User: The target is an N-acetyltransferase domain-containing protein, possibly just one domain of it, and the binder is an antibody Fv.

Target sequence: MNIRKAELKDASAIRILMEQLGYPTEEGFIAKKLDSFSDRSDHKDLVYELEGKVLGFISLHFIPQIAFEVDYAVISYFVVDDDSRSLGIGKALEEHGTALAIERKCKRIMVHSNARRTDAHRFYLRQGFVEYPKDFVKFL

Starting Fv: VH: QVQLQESGPGLVKPSETLSLTCAVSGYSITKGGALGWIRQPPGKGLEWIGSILVDGNAGYNPSLKSRVTISVDTSKNQFSLKLSSVTAADTAVYYCAGGELGTSGFANWGQGTLVTVSS VL: QSVLTQPPSVSAAPGQKVTISCSGSSSNIGSSSLSWYQQLPGTAPKKLIYDNSKRASGIPDRFSGSKSGTSATLGITGLQTGDEADYYCGTNDSGGDLVFGGGTKLEIK

What is the site like?

Reply: It centers on the target's loop from D81 to G88. Nearby are strand residues Y48, L50, K53 and L55, and helix residues I89, D119, R122 and R126. Target residues have no prefix, while H: and L: mark the binder's heavy and light chains, each numbered sequentially. All structures and binding outcomes here come from computation, not experiment. Each step is compared with the parent sequence, the best design so far.

User: What does L:S27T+L:L98A do, in CDR-L1 and CDR-L3?

Reply: It is expected to hurt badly, so the parent sequence stays. L:S27 only grazes D119, and L:L98 only grazes S86. The variant has no reliable modelled pose, and such light contacts do not explain the loss or single out either mutation.

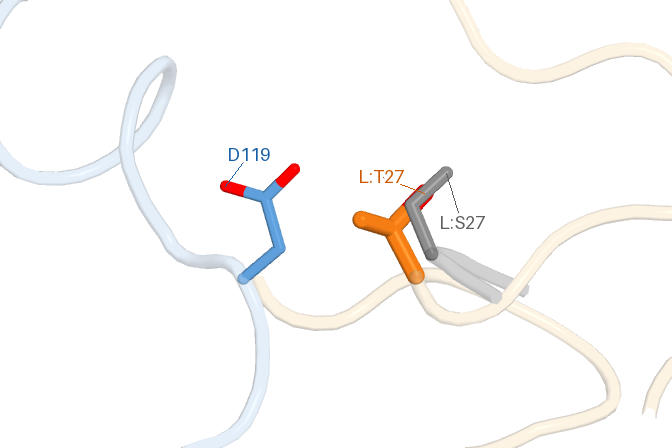
L:S27T near D119, overlaid on the earlier pose, with the old side chain gray, the new one orange and target residues blue. Throughout, dashed lines are the polar contacts of just the one model drawn; the text goes by what most predictions agree on, which may be fewer bonds.

User: How about H:A34P, in CDR-H1?

Reply: The predicted effect is positive, and this becomes the parent sequence. Proline rests against L87 as alanine does, while H:D55 gains packing with N2 and H:N57 with Y48. Proline restricts the backbone, so it may steady the loops facing this patch.

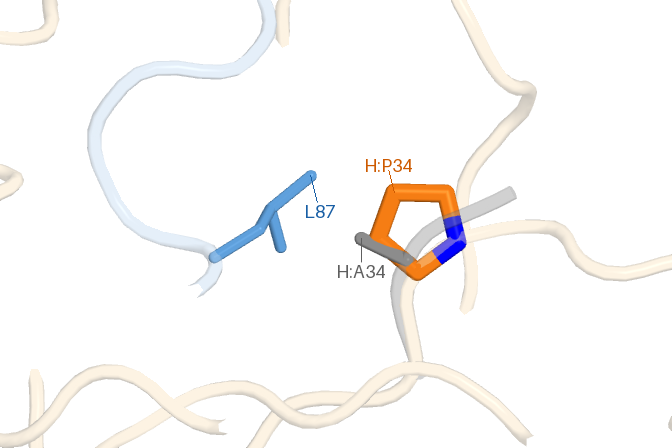
H:A34P beside L87.

User: And H:N57T+L:N92D, in CDR-H2 and CDR-L3?

Reply: This pair is expected to help greatly, and both mutations carry forward. H:T57 keeps the hydrogen bond to Y48 and shifts its packing from that ring to G88 and I89. L:N92 bonds to the backbone of D82 and D83, whereas L:D92 bonds to that of R85 and S86, keeping the bond to the S86 side chain. L:S33 gains bonds to D82, and L:S31 loses one to R85. Threonine's methyl may suit I89, and aspartate may suit the backbone NH groups beside a positive arginine, but the credit cannot be divided.

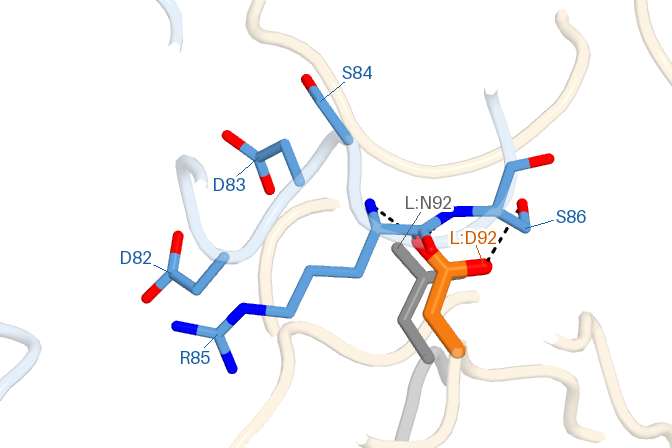
L:N92D with the target loop from D82 to S86.

User: What happens with H:D55N, in CDR-H2?

Reply: It is expected to hurt and is dropped. Asparagine retains the hydrogen bonds to N2 and Y48 but loses the packing against N2. A charged carboxylate may also accept those bonds more strongly than a neutral amide.

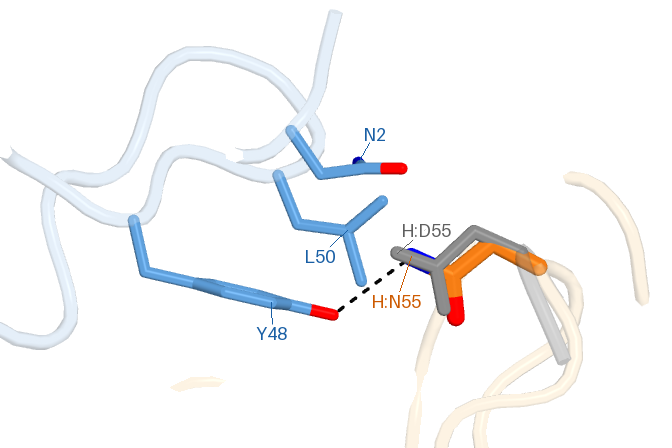
H:D55N with N2, Y48 and L50.

User: What about H:S51Y, in the same loop?

Reply: The predicted effect is strongly negative, so serine stays. It sits at the edge of contact with S86 and L87, and with tyrosine no dependable pose emerges. There may be too little room for an aromatic ring.

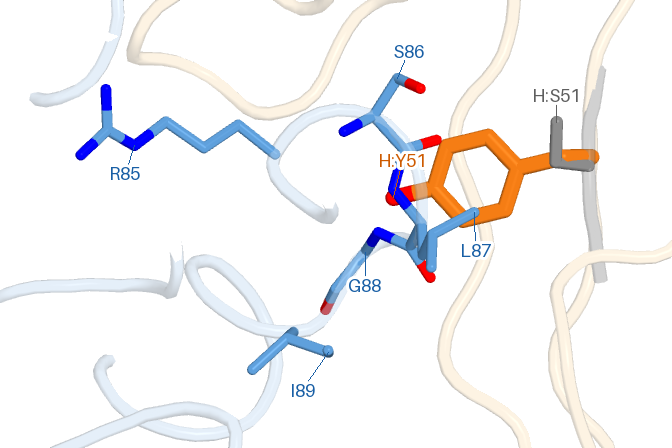
H:S51Y overlaid on the earlier pose, near R85 through I89.

User: What does L:S27T do alone?

Reply: The predicted effect is neutral, and the parent sequence is unchanged. Both serine and threonine lie against D119, so the extra methyl seems tolerated. That casts suspicion on L:L98A in the first step, although the parent sequence has changed since then.

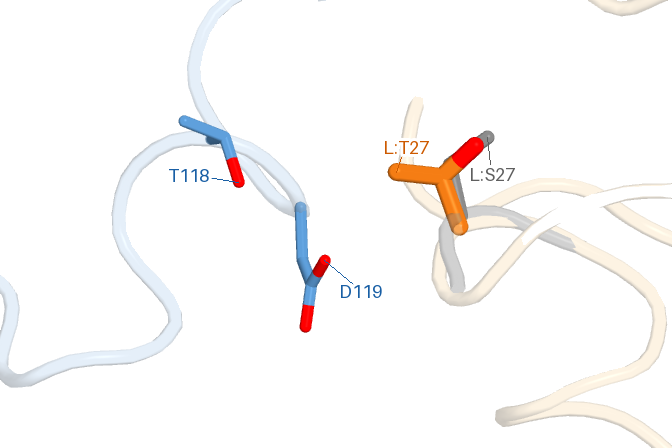
L:S27T beside T118 and D119.

User: How does H:G59T fare, in CDR-H2?

Reply: It is expected to hurt a great deal and is not kept. Glycine scarcely meets S86, L87 and G88, while threonine presses against them and bonds to the S86 backbone. Elsewhere, H:W48 loses S86, H:P62 loses R126, and the salt bridge from L:D97 to R122 breaks. The added side chain may act as a wedge, gaining local contacts while displacing the wider interface.

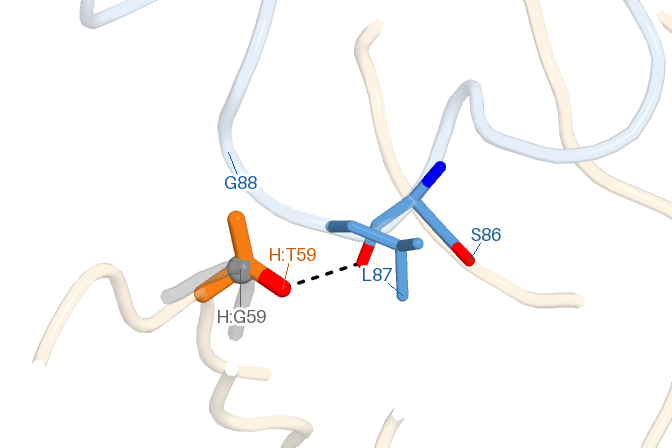
H:G59T with S86, L87 and G88.

User: And H:L101D+L:G96T, in CDR-H3 and CDR-L3?

Reply: A large negative effect is predicted, and neither is retained. H:L101 lies across L50, E51 and K53, while L:G96 brushes R85 and S86. The variant has no trustworthy pose. Aspartate would put a charge against nonpolar L50 and near acidic E51, and threonine could crowd the target loop. Either might be responsible.

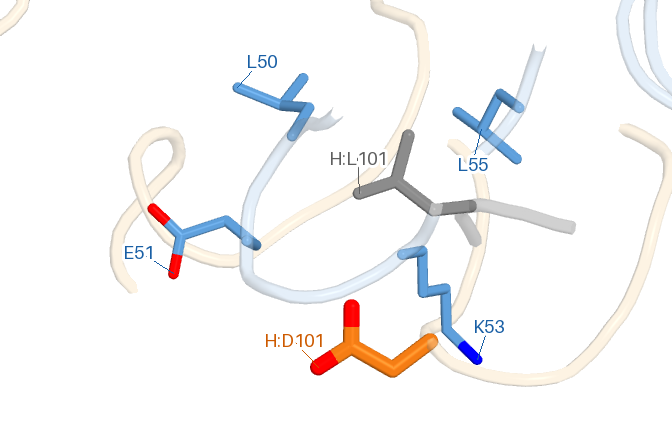
H:L101D overlaid on the earlier pose, with L50, E51, K53 and L55.

User: What comes of H:S51D+H:G59M?

Reply: These are expected to hurt severely, leaving the parent sequence in place. Serine and glycine both skim S86 and L87, and their replacements yield no credible pose. As with tyrosine and threonine at these positions, larger side chains may not fit, and aspartate could also bury a charge. Their separate effects are unknown.

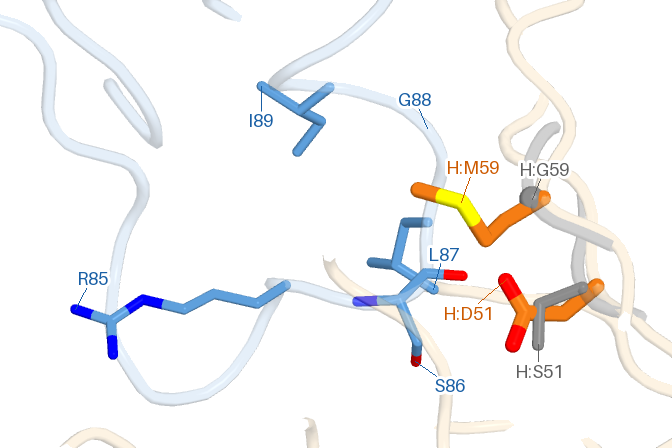
H:S51D+H:G59M overlaid on the earlier pose, near R85 through I89.

User: What about H:L53Q+H:D55N, both in CDR-H2?

Reply: The predicted effect is sharply negative, so the pair is set aside. H:L53 nestles among Y48, L50, L87 and I89, and H:D55 bonds to N2 and Y48. The variant cannot be placed with confidence. H:D55N alone costs less and keeps a pose, which suggests that polar glutamine in this hydrophobic patch adds to the damage.

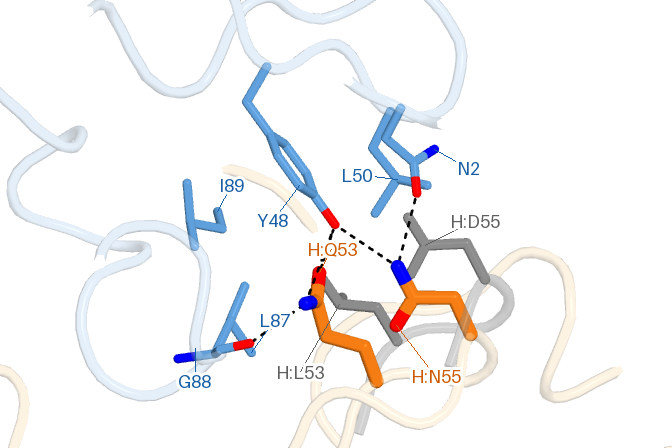
H:L53Q+H:D55N with N2, Y48, L50, L87, G88 and I89.

User: How does L:D51N+L:D93L do, in CDR-L2 and CDR-L3?

Reply: It is expected to hurt substantially and goes no further. L:D51 sits near the like charge of D83, and L:D93 forms a salt bridge with R122. No reliable pose is found for the variant. Asparagine should ease the repulsion, whereas leucine cannot pair with arginine, so the lost bridge is the likelier cause, though neither mutation is isolated.

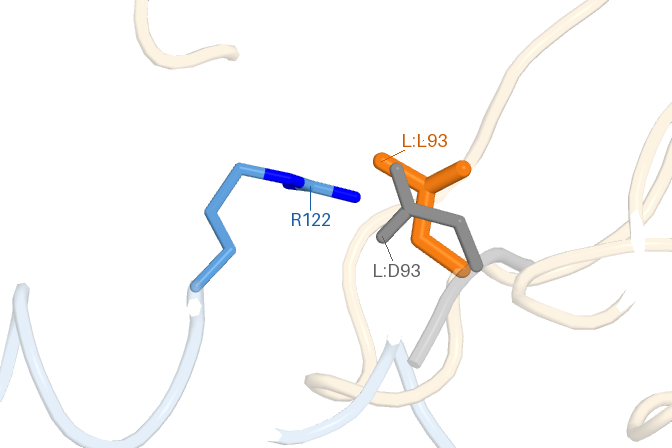
L:D93L overlaid on the earlier pose, beside R122.

User: And H:G102M+L:D51Q, in CDR-H3 and CDR-L2?

Reply: Together they are expected to help, and both join the parent sequence. Glycine hardly reaches the target, but methionine extends to K53, L55 and D81. L:Q51 replaces the like-charge encounter with a hydrogen bond and packing against D83. L:S33 gives up its bonds to D82 and its packing on D83. Filling a gap and relieving repulsion are both plausible benefits, and this step cannot separate them.

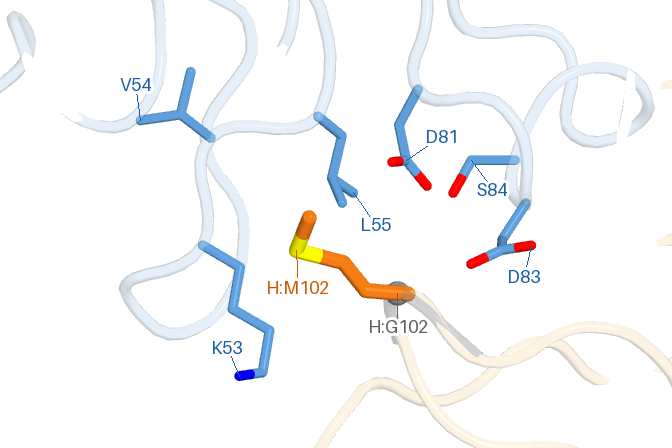
H:G102M with K53, V54, L55, D81, D83 and S84.

User: What does L:S32N do, in CDR-L1?

Reply: It is expected to make no real difference, so serine remains. Either small polar side chain forms a hydrogen bond with R85. L:D92 loses its bond to the S86 backbone and L:D97 its bridge to R122, apparently at little cost.

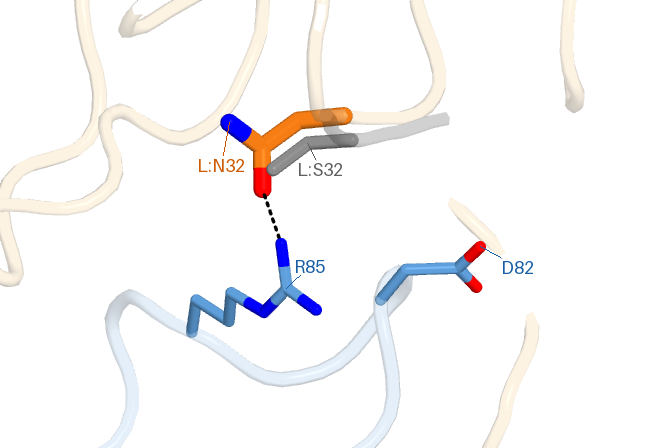
L:S32N with D82 and R85.

User: What about L:D92R+L:G96D, both in CDR-L3?

Reply: The predicted effect is heavily negative, and the parent sequence stands. L:R92 keeps most of aspartate's contacts but loses the bond to the S86 backbone. L:D96 goes beyond glycine's faint contact, forming a salt bridge with R85 and a backbone bond with S86, while L:S31 loses its backbone bond to R85. These trades do not readily explain so large a drop. Arginine may be too bulky and positive beside R85, or the CDR may need glycine's flexibility.

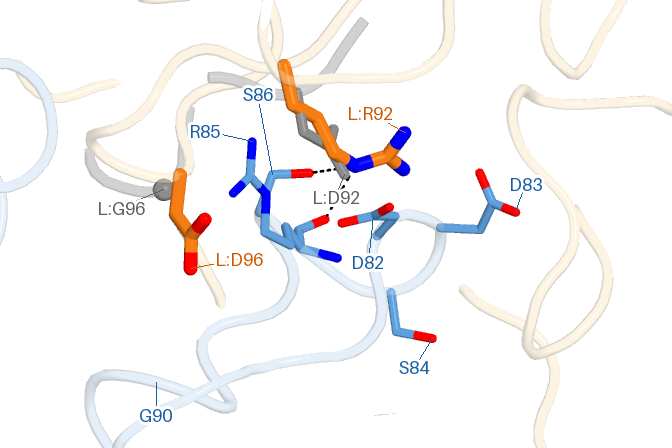
L:D92R+L:G96D with D82 through S86 and G90.

User: And H:L53Y+L:D92L?

Reply: This is expected to hurt badly, and neither mutation is adopted. The parent sequence has H:L53 in the patch around L50 and L87, and L:D92 bonded to R85 and S86, but the variant has no convincing pose. Tyrosine may overfill the patch, and leucine's side chain cannot form hydrogen bonds. Either or both could matter.

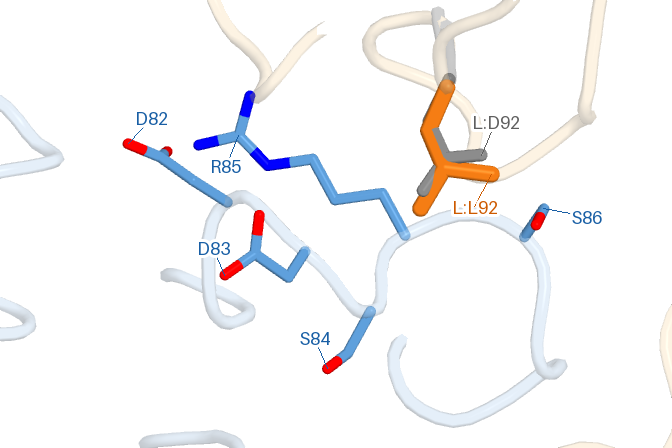
L:D92L overlaid on the earlier pose, with D82 through S86.

User: Which design is best overall?

Reply: The one carrying H:A34P+H:N57T+H:G102M+L:D51Q+L:N92D. It is predicted to bind far better than the starting Fv, and its interface is modelled with confidence.

Final Fv: VH: QVQLQESGPGLVKPSETLSLTCAVSGYSITKGGPLGWIRQPPGKGLEWIGSILVDGTAGYNPSLKSRVTISVDTSKNQFSLKLSSVTAADTAVYYCAGGELMTSGFANWGQGTLVTVSS VL: QSVLTQPPSVSAAPGQKVTISCSGSSSNIGSSSLSWYQQLPGTAPKKLIYQNSKRASGIPDRFSGSKSGTSATLGITGLQTGDEADYYCGTDDSGGDLVFGGGTKLEIK

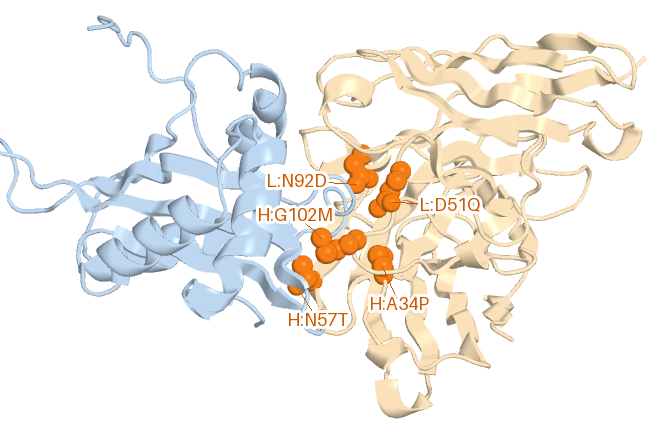
The final complex, with the target pale blue, the binder pale orange and side chains that differ from the start as orange spheres.

User: So what does this target want from a binder?

Reply: The predictions favor nonpolar, moderately sized side chains over the patch of Y48, L50, L55, L87 and I89, supplied by H:P34, H:L53, H:L101 and H:M102. At its rim, H:D55 and H:T57 provide hydrogen bonds. On the polar side, they favor L:D92 against R85 and S86, small polar CDR-L1 residues near R85, neutral L:Q51 beside D83, and acidic L:D93 and L:D97 facing R122 and R126. Many of these preferences rest on paired mutations or modelled contacts alone.

The predictions argue against enlarging H:S51 or H:G59 and against neutralizing H:D55. Less certainly, they discourage replacing L:G96 or L:L98, putting polar or bulky groups at H:L53, adding charge at H:L101, and removing the acids at L:D92 and L:D93. New contacts appear useful only when the rest of the interface can accommodate them.